Substitutions in a minibinder for translation initiation factor IF-1

The target was translation initiation factor IF-1 from a Verrucomicrobiota bacterium.

Target sequence: MSREDAIKVEGLIVEVLKANLFRVELANRHRLVAHVAAKARSTQLRFSPGDKVTVEMSPYDLSKGRITAEKSF

Starting binder sequence: NEEFEENEEADEALVLRMPGLGELYEQYSPRDRRRVRRYIRVIRRYGNEEEIRELFEFIRIFGSPDTAFDIIEDAYDFIAERAAAAQ

All structures and binding outcomes described here were computed, and none was measured.

The first trial, R35D+D66A+D70M+I71V, outperformed the starting design in silico and became the incumbent. The starting binder had no reliable placement on the target, but the variant settled against it. In the binder's fifth helix, Met70 lay against target Gly65, Val71 met His35, and Ala66 grazed Met1, Ser58 and Tyr60. Asp35, in the third helix, found no lasting partner. Removing two carboxylates from the contact face may have lowered the cost of burying it, although no single substitution could be credited.

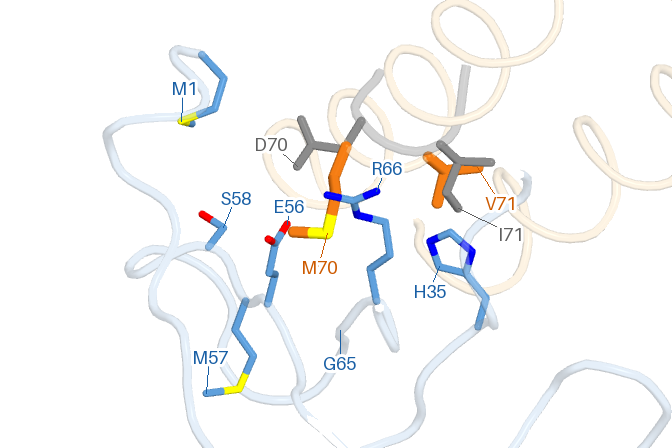
D70M and I71V near target His35, Met57 and Gly65, with old side chains in gray, new ones in orange and target residues in blue. Here and below, any dashes link polar atoms that lie close in one sampled model; the text counts only contacts that most of the models share.

With D32E+E57Y+A66V+F78K, the modelled interface deteriorated sharply, and the incumbent stayed. Binder Asp32 had hydrogen-bonded to the backbone of target Met1, Glu57 had paired with Lys18, and Phe78 had rested on Ala38, Lys39 and Ser42. The variant could not be placed with confidence. Tyrosine could not preserve the salt bridge, and a lysine facing target Lys39 probably added repulsion.

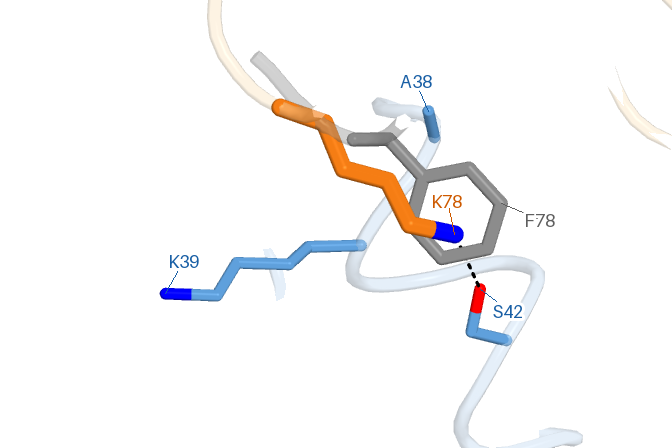
F78K beside target Ala38, Lys39 and Ser42.

F62Y was predicted to impair binding and was discarded. Phe62, in the binder's fourth helix, had nestled among target Leu21, Val33, Ala34, His35 and Lys64, whereas the tyrosine variant had no dependable binding position. The added hydroxyl presumably lacked either room or a hydrogen-bond partner in this largely nonpolar site.

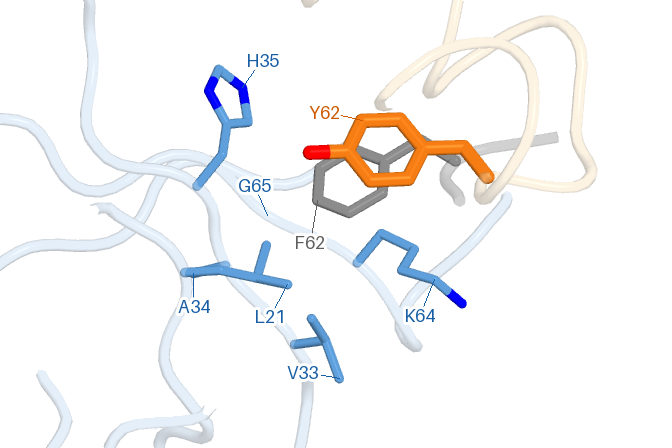
F62Y laid onto the earlier design's pose, among target Leu21, Val33, Ala34, His35 and Lys64.

The pair A75F+D77E underperformed in silico and was not kept. In the fifth helix, binder Ala75 had made no persistent target contact, while Asp77 had formed a salt bridge with target Arg3. Although glutamate retained the charge, the complex became uncertain, and this trial could not divide the blame.

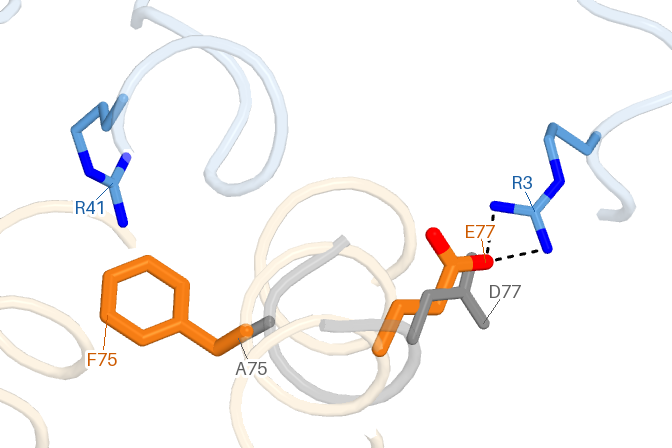
A75F and D77E with target Arg3 and Arg41.

On its own, A75F was predicted to be harmful and was set aside. The binder again lacked a convincing placement, so the phenylalanine could have accounted for the preceding result. Since Ala75 had no regular target partner, lost contacts offered no explanation, though the large ring may have disturbed nearby packing.

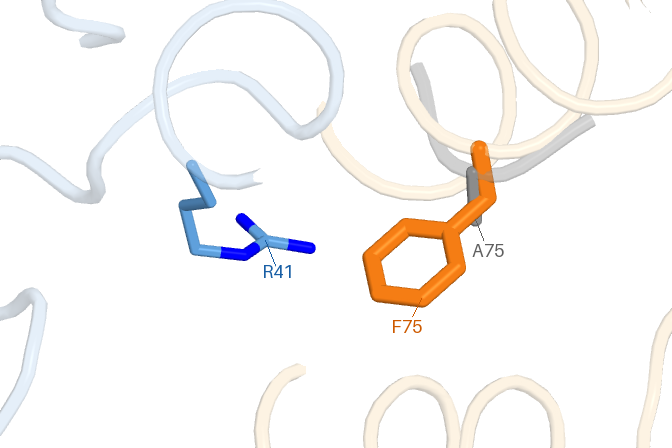
A75F near target Arg41.

S64N left predicted binding essentially unchanged, and the incumbent was retained. In the loop before the binder's fifth helix, asparagine hydrogen-bonded to target Asp61 as serine had, suggesting that either small donor would serve. Binder Phe62 slipped from target Ala34, and Val71 from His35, at no evident net cost.

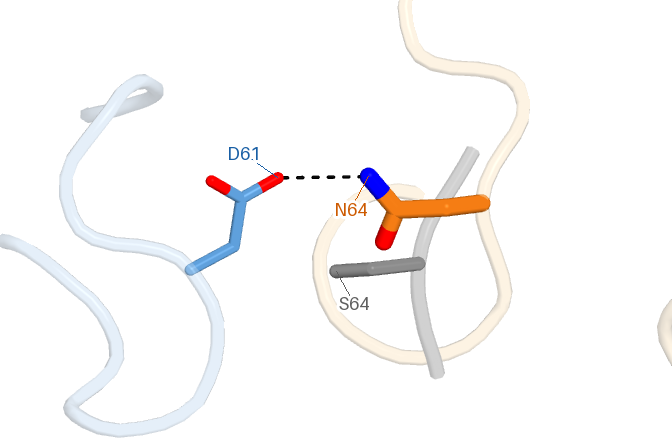
S64N beside target Asp61.

M70Y made the modelled interface deteriorate and was rejected. Binder Met70 had lain over target Gly65, and with tyrosine no clear arrangement emerged. Glycine leaves the backbone exposed to close approach, and a flexible methionine probably followed that surface better than a rigid ring.

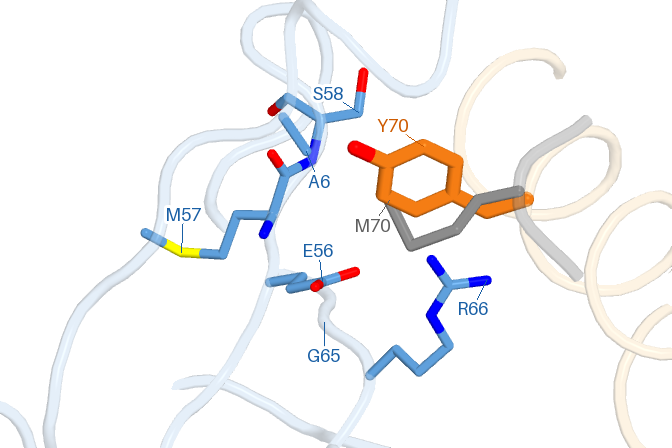
M70Y near target Met57, Ser58, Gly65 and Arg66.

F58Y+F69I was predicted to improve binding, and both substitutions entered the incumbent. Tyr58, in the binder's fourth helix, preserved the ring's contact with target His35. Phe69 had only brushed target Met1, whereas Ile69 leaned on Arg3. Binder Asp32 and Asp35 gained salt bridges to Arg3 as Asp77 lost its own, and Ala66 settled onto target Tyr60. The benefit may have come from this wider adjustment and could not be assigned to either substitution.

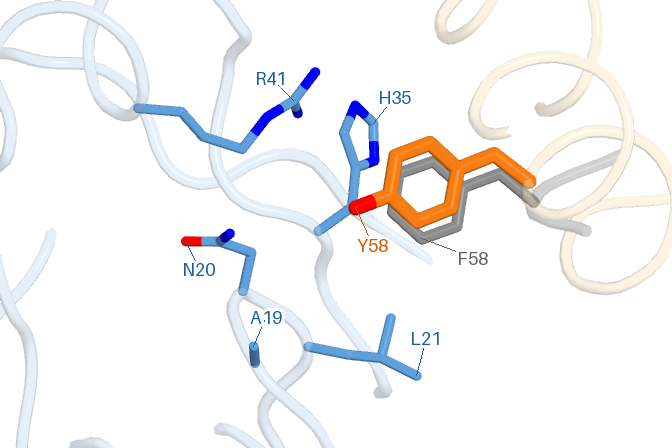
F58Y near target Asn20, Leu21, His35 and Arg41.

I61F+F62Y+E73Q+D74N underperformed badly in silico and went no further. Binder Ile61 had lightly touched target Leu21 and Lys64, and Glu73 had paired with Arg3. Asp74 had lain against Ala37 and Arg66, forming a salt bridge with the latter and a hydrogen bond to the Ala38 backbone. No credible complex remained. The amides removed charges that complemented the arginines, which probably compounded the penalty already seen for F62Y.

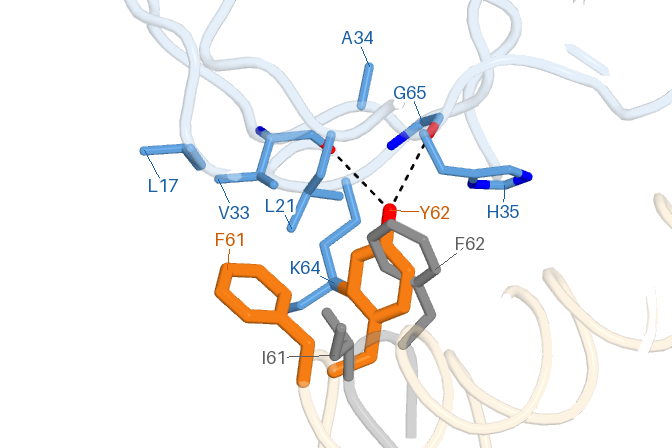
I61F and F62Y near target Leu21, Val33, His35 and Lys64.

A large predicted loss of binding followed D35A+I61S+F62S+F78E, which was also dropped. The variant gave up binder Asp35's salt bridge to target Arg3 and both aromatic contacts made by Phe62 and Phe78, and its position became indeterminate. Small or charged side chains were unlikely to replace so much nonpolar surface.

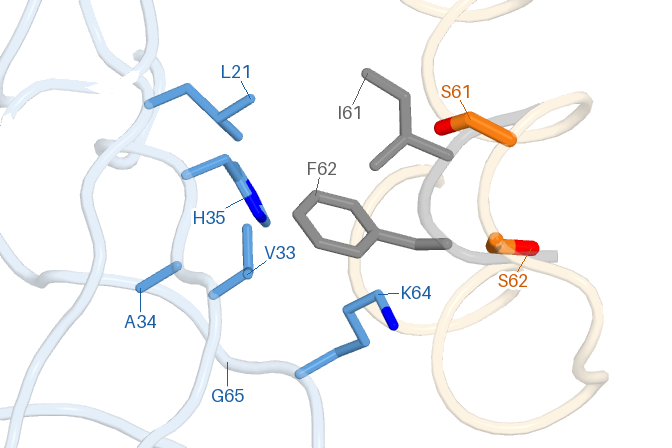
I61S and F62S laid onto the earlier design's pose, near target Leu21, Val33, His35 and Lys64.

F62I alone was predicted to impair binding severely, so the incumbent stood. The binder no longer sat reliably at the site around target Leu21 and His35. Because isoleucine is also hydrophobic, the result suggested a requirement for shape, with a short, branched side chain unable to stand in for a flat ring.

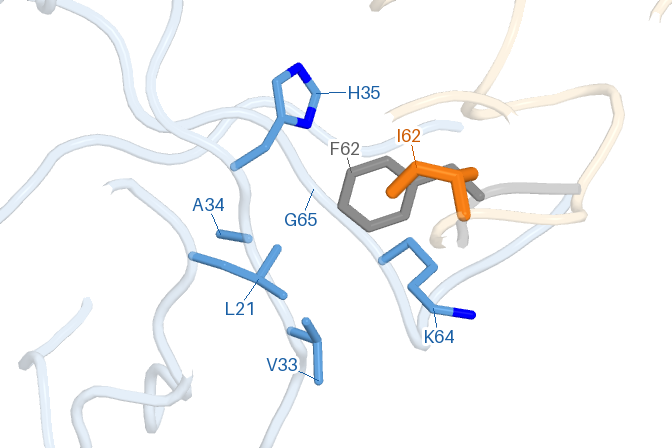
F62I among target Leu21, Val33, Ala34, His35 and Lys64.

Under Y58Q+F62L the modelled interface deteriorated, and neither substitution was adopted. Binder Gln58 only skimmed target His35 and Arg41, and Leu62 kept just His35 from among the phenylalanine's partners. Binder Thr67 gained a hydrogen bond to target Asp61 and Asp77 regained Arg3, but the salt bridges of Asp32, Asp35 and Glu57 disappeared. Reduced aromatic packing was a plausible cause.

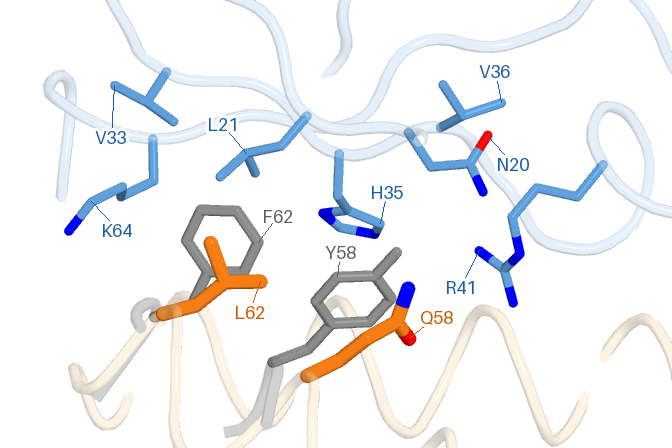
Y58Q and F62L near target Leu21, His35, Arg41 and Lys64.

Y58E+T67F+E73D+F78Y was predicted to be very harmful and was abandoned. The binder lost its defined position, including the contacts of Tyr58 with target His35, Thr67 with Asp61 and Lys64, Glu73 with Arg3, and Phe78 with the helix bearing Ala38. Crowding at position 67 and loss of the ring at 58 were both possible causes.

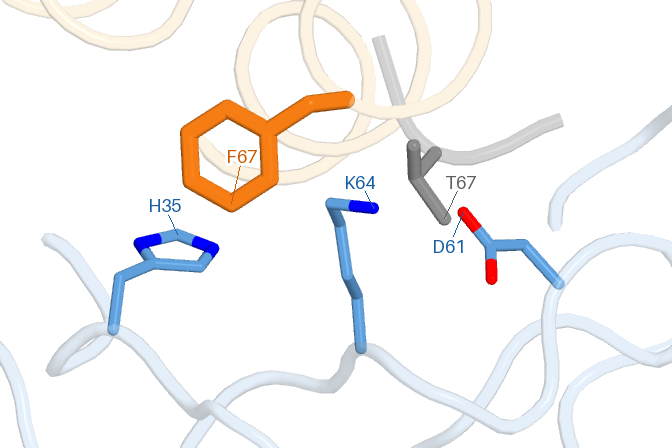
T67F near target His35, Asp61 and Lys64.

T67S outperformed the incumbent in silico and replaced it. Near the start of the binder's fifth helix, threonine had pressed against target Asp61 and Lys64, while serine touched only Lys64. Target Arg3 returned to binder Asp77, leaving Asp32, Asp35 and Ile69. Removing a methyl group may have let the helix seat more comfortably despite the lost contacts.

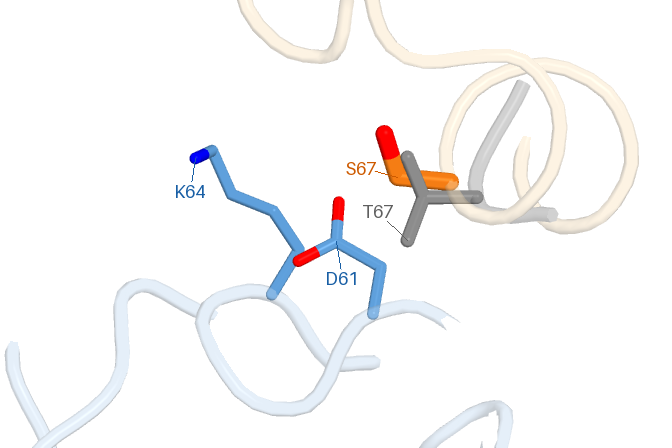
T67S beside target Asp61 and Lys64.

Y39A+E54Q+A66L+S67Y caused the modelled interface to deteriorate greatly and was not retained. Binder Tyr39 had hydrogen-bonded to target Arg3 and Glu54 had paired with Arg41, while Ala66 and Ser67 had sat against Tyr60 and Lys64, respectively. The variant had no trustworthy placement, perhaps because it both sacrificed polar interactions and added bulk where the chains approached closely.

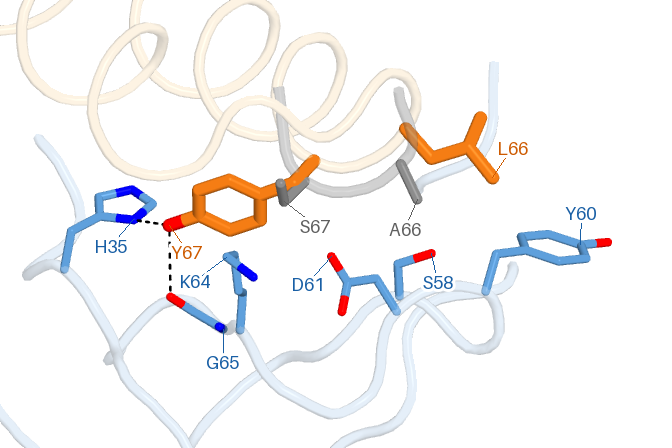
A66L and S67Y near target Tyr60, Asp61 and Lys64.

E26R+V71I+A75F+D77E fell far behind in silico, leaving the incumbent in place. Here a defined complex persisted. Binder position 26 still had no regular target partner, Ile71 met target His35 as valine had, and Phe75 grazed Arg41. Glu77 paired with target Arg66 instead of Arg3, and binder Asp74 lost contact with His35. These modest shifts did not explain so large a decline, although A75F had already been unfavorable alone.

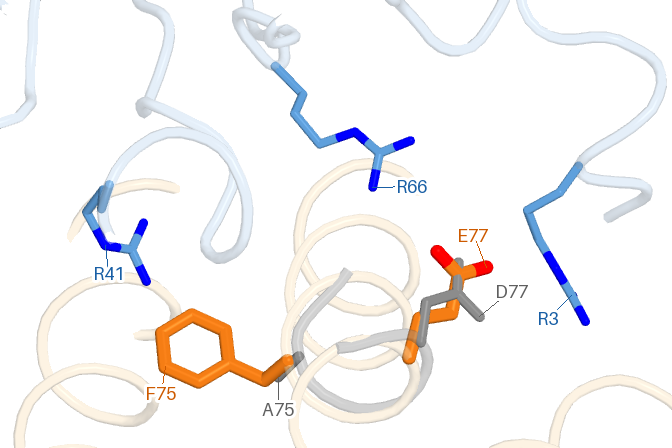
A75F and D77E with target Arg3, Arg41 and Arg66.

E54T+A66E+S67D+M70D was predicted to weaken binding greatly and was rejected. It removed binder Glu54's salt bridge to target Arg41 and put carboxylates at positions that had faced Tyr60, Lys64 and Gly65. The binder could no longer be located confidently. Burying clustered acids near target Asp61 was probably costly, even with basic residues nearby.

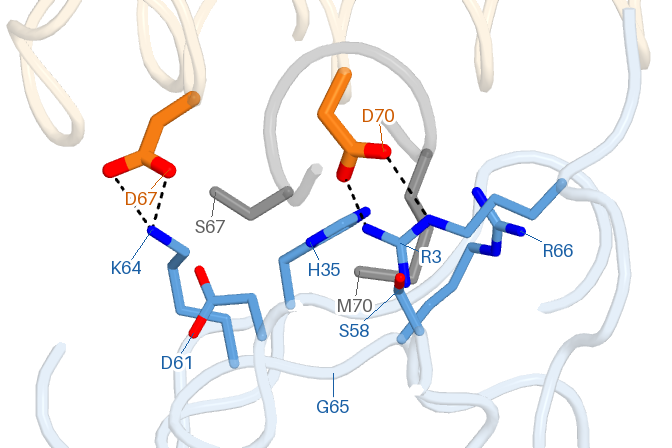
S67D and M70D near target Asp61, Lys64, Gly65 and Arg66.

With A68V the modelled interface improved, and the variant became the incumbent. Neither alanine nor valine at this fifth-helix position touched the target consistently, and binder Phe62 lost its contact with target Val33. The contacts did not explain the gain, which might have reflected packing within the binder.

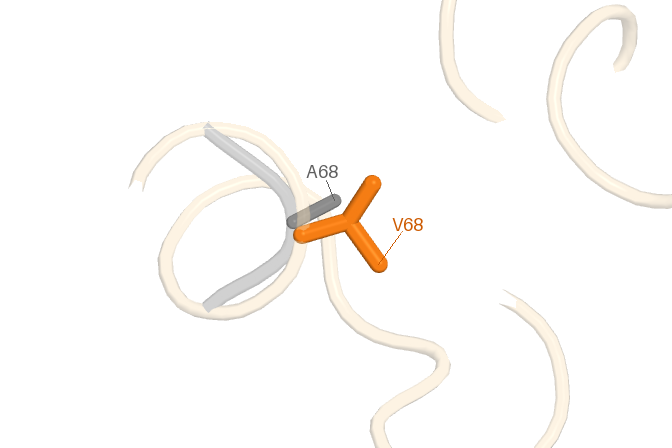
A68V, with no target residue close enough to be drawn.

The best design overall carried R35D+F58Y+D66A+T67S+A68V+F69I+D70M+I71V. It far outperformed the starting design in silico and had a confidently predicted interface.

Final binder sequence: NEEFEENEEADEALVLRMPGLGELYEQYSPRDRRDVRRYIRVIRRYGNEEEIRELFEYIRIFGSPASVIMVIEDAYDFIAERAAAAQ

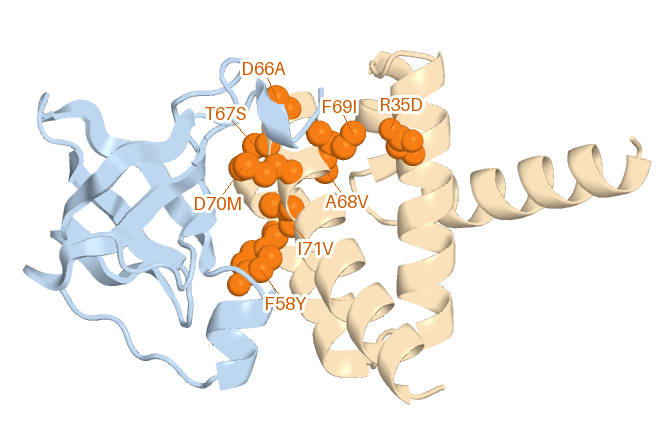
The whole final complex, with the target in pale blue, the binder in pale orange and side chains that differ from the start as orange spheres.

The predictions favored a mostly nonpolar contact face on the binder's fourth and fifth helices. Phe62, against target Leu21, His35 and Lys64, was its best-supported requirement, with tyrosine and isoleucine each unfavorable alone. Binder Ile61 also covered Leu21, Tyr58 and Val71 met His35, and Phe78 lay on Ala38, Lys39 and Ser42. Flexible Met70, which ended up against target Met57, was preferred to tyrosine. Small side chains suited positions 66 and 67, facing target Tyr60 and Lys64, and valine was preferred to alanine at 68.

Around this face, the favored design matched acids to the target's bases: binder Glu54 to Arg41, Glu57 to Lys18, Asp77 to Arg3, and Asp74 to Arg66, with a further hydrogen bond to the Ala38 backbone. Serine or asparagine at binder position 64 served target Asp61. The predictions argued against replacing Phe62 or putting phenylalanine at 75. Less directly, since the evidence came from combined substitutions, they disfavored neutralizing the paired acids, replacing Phe78, placing bulk or negative charge at 66 and 67, and restoring an acid at 70.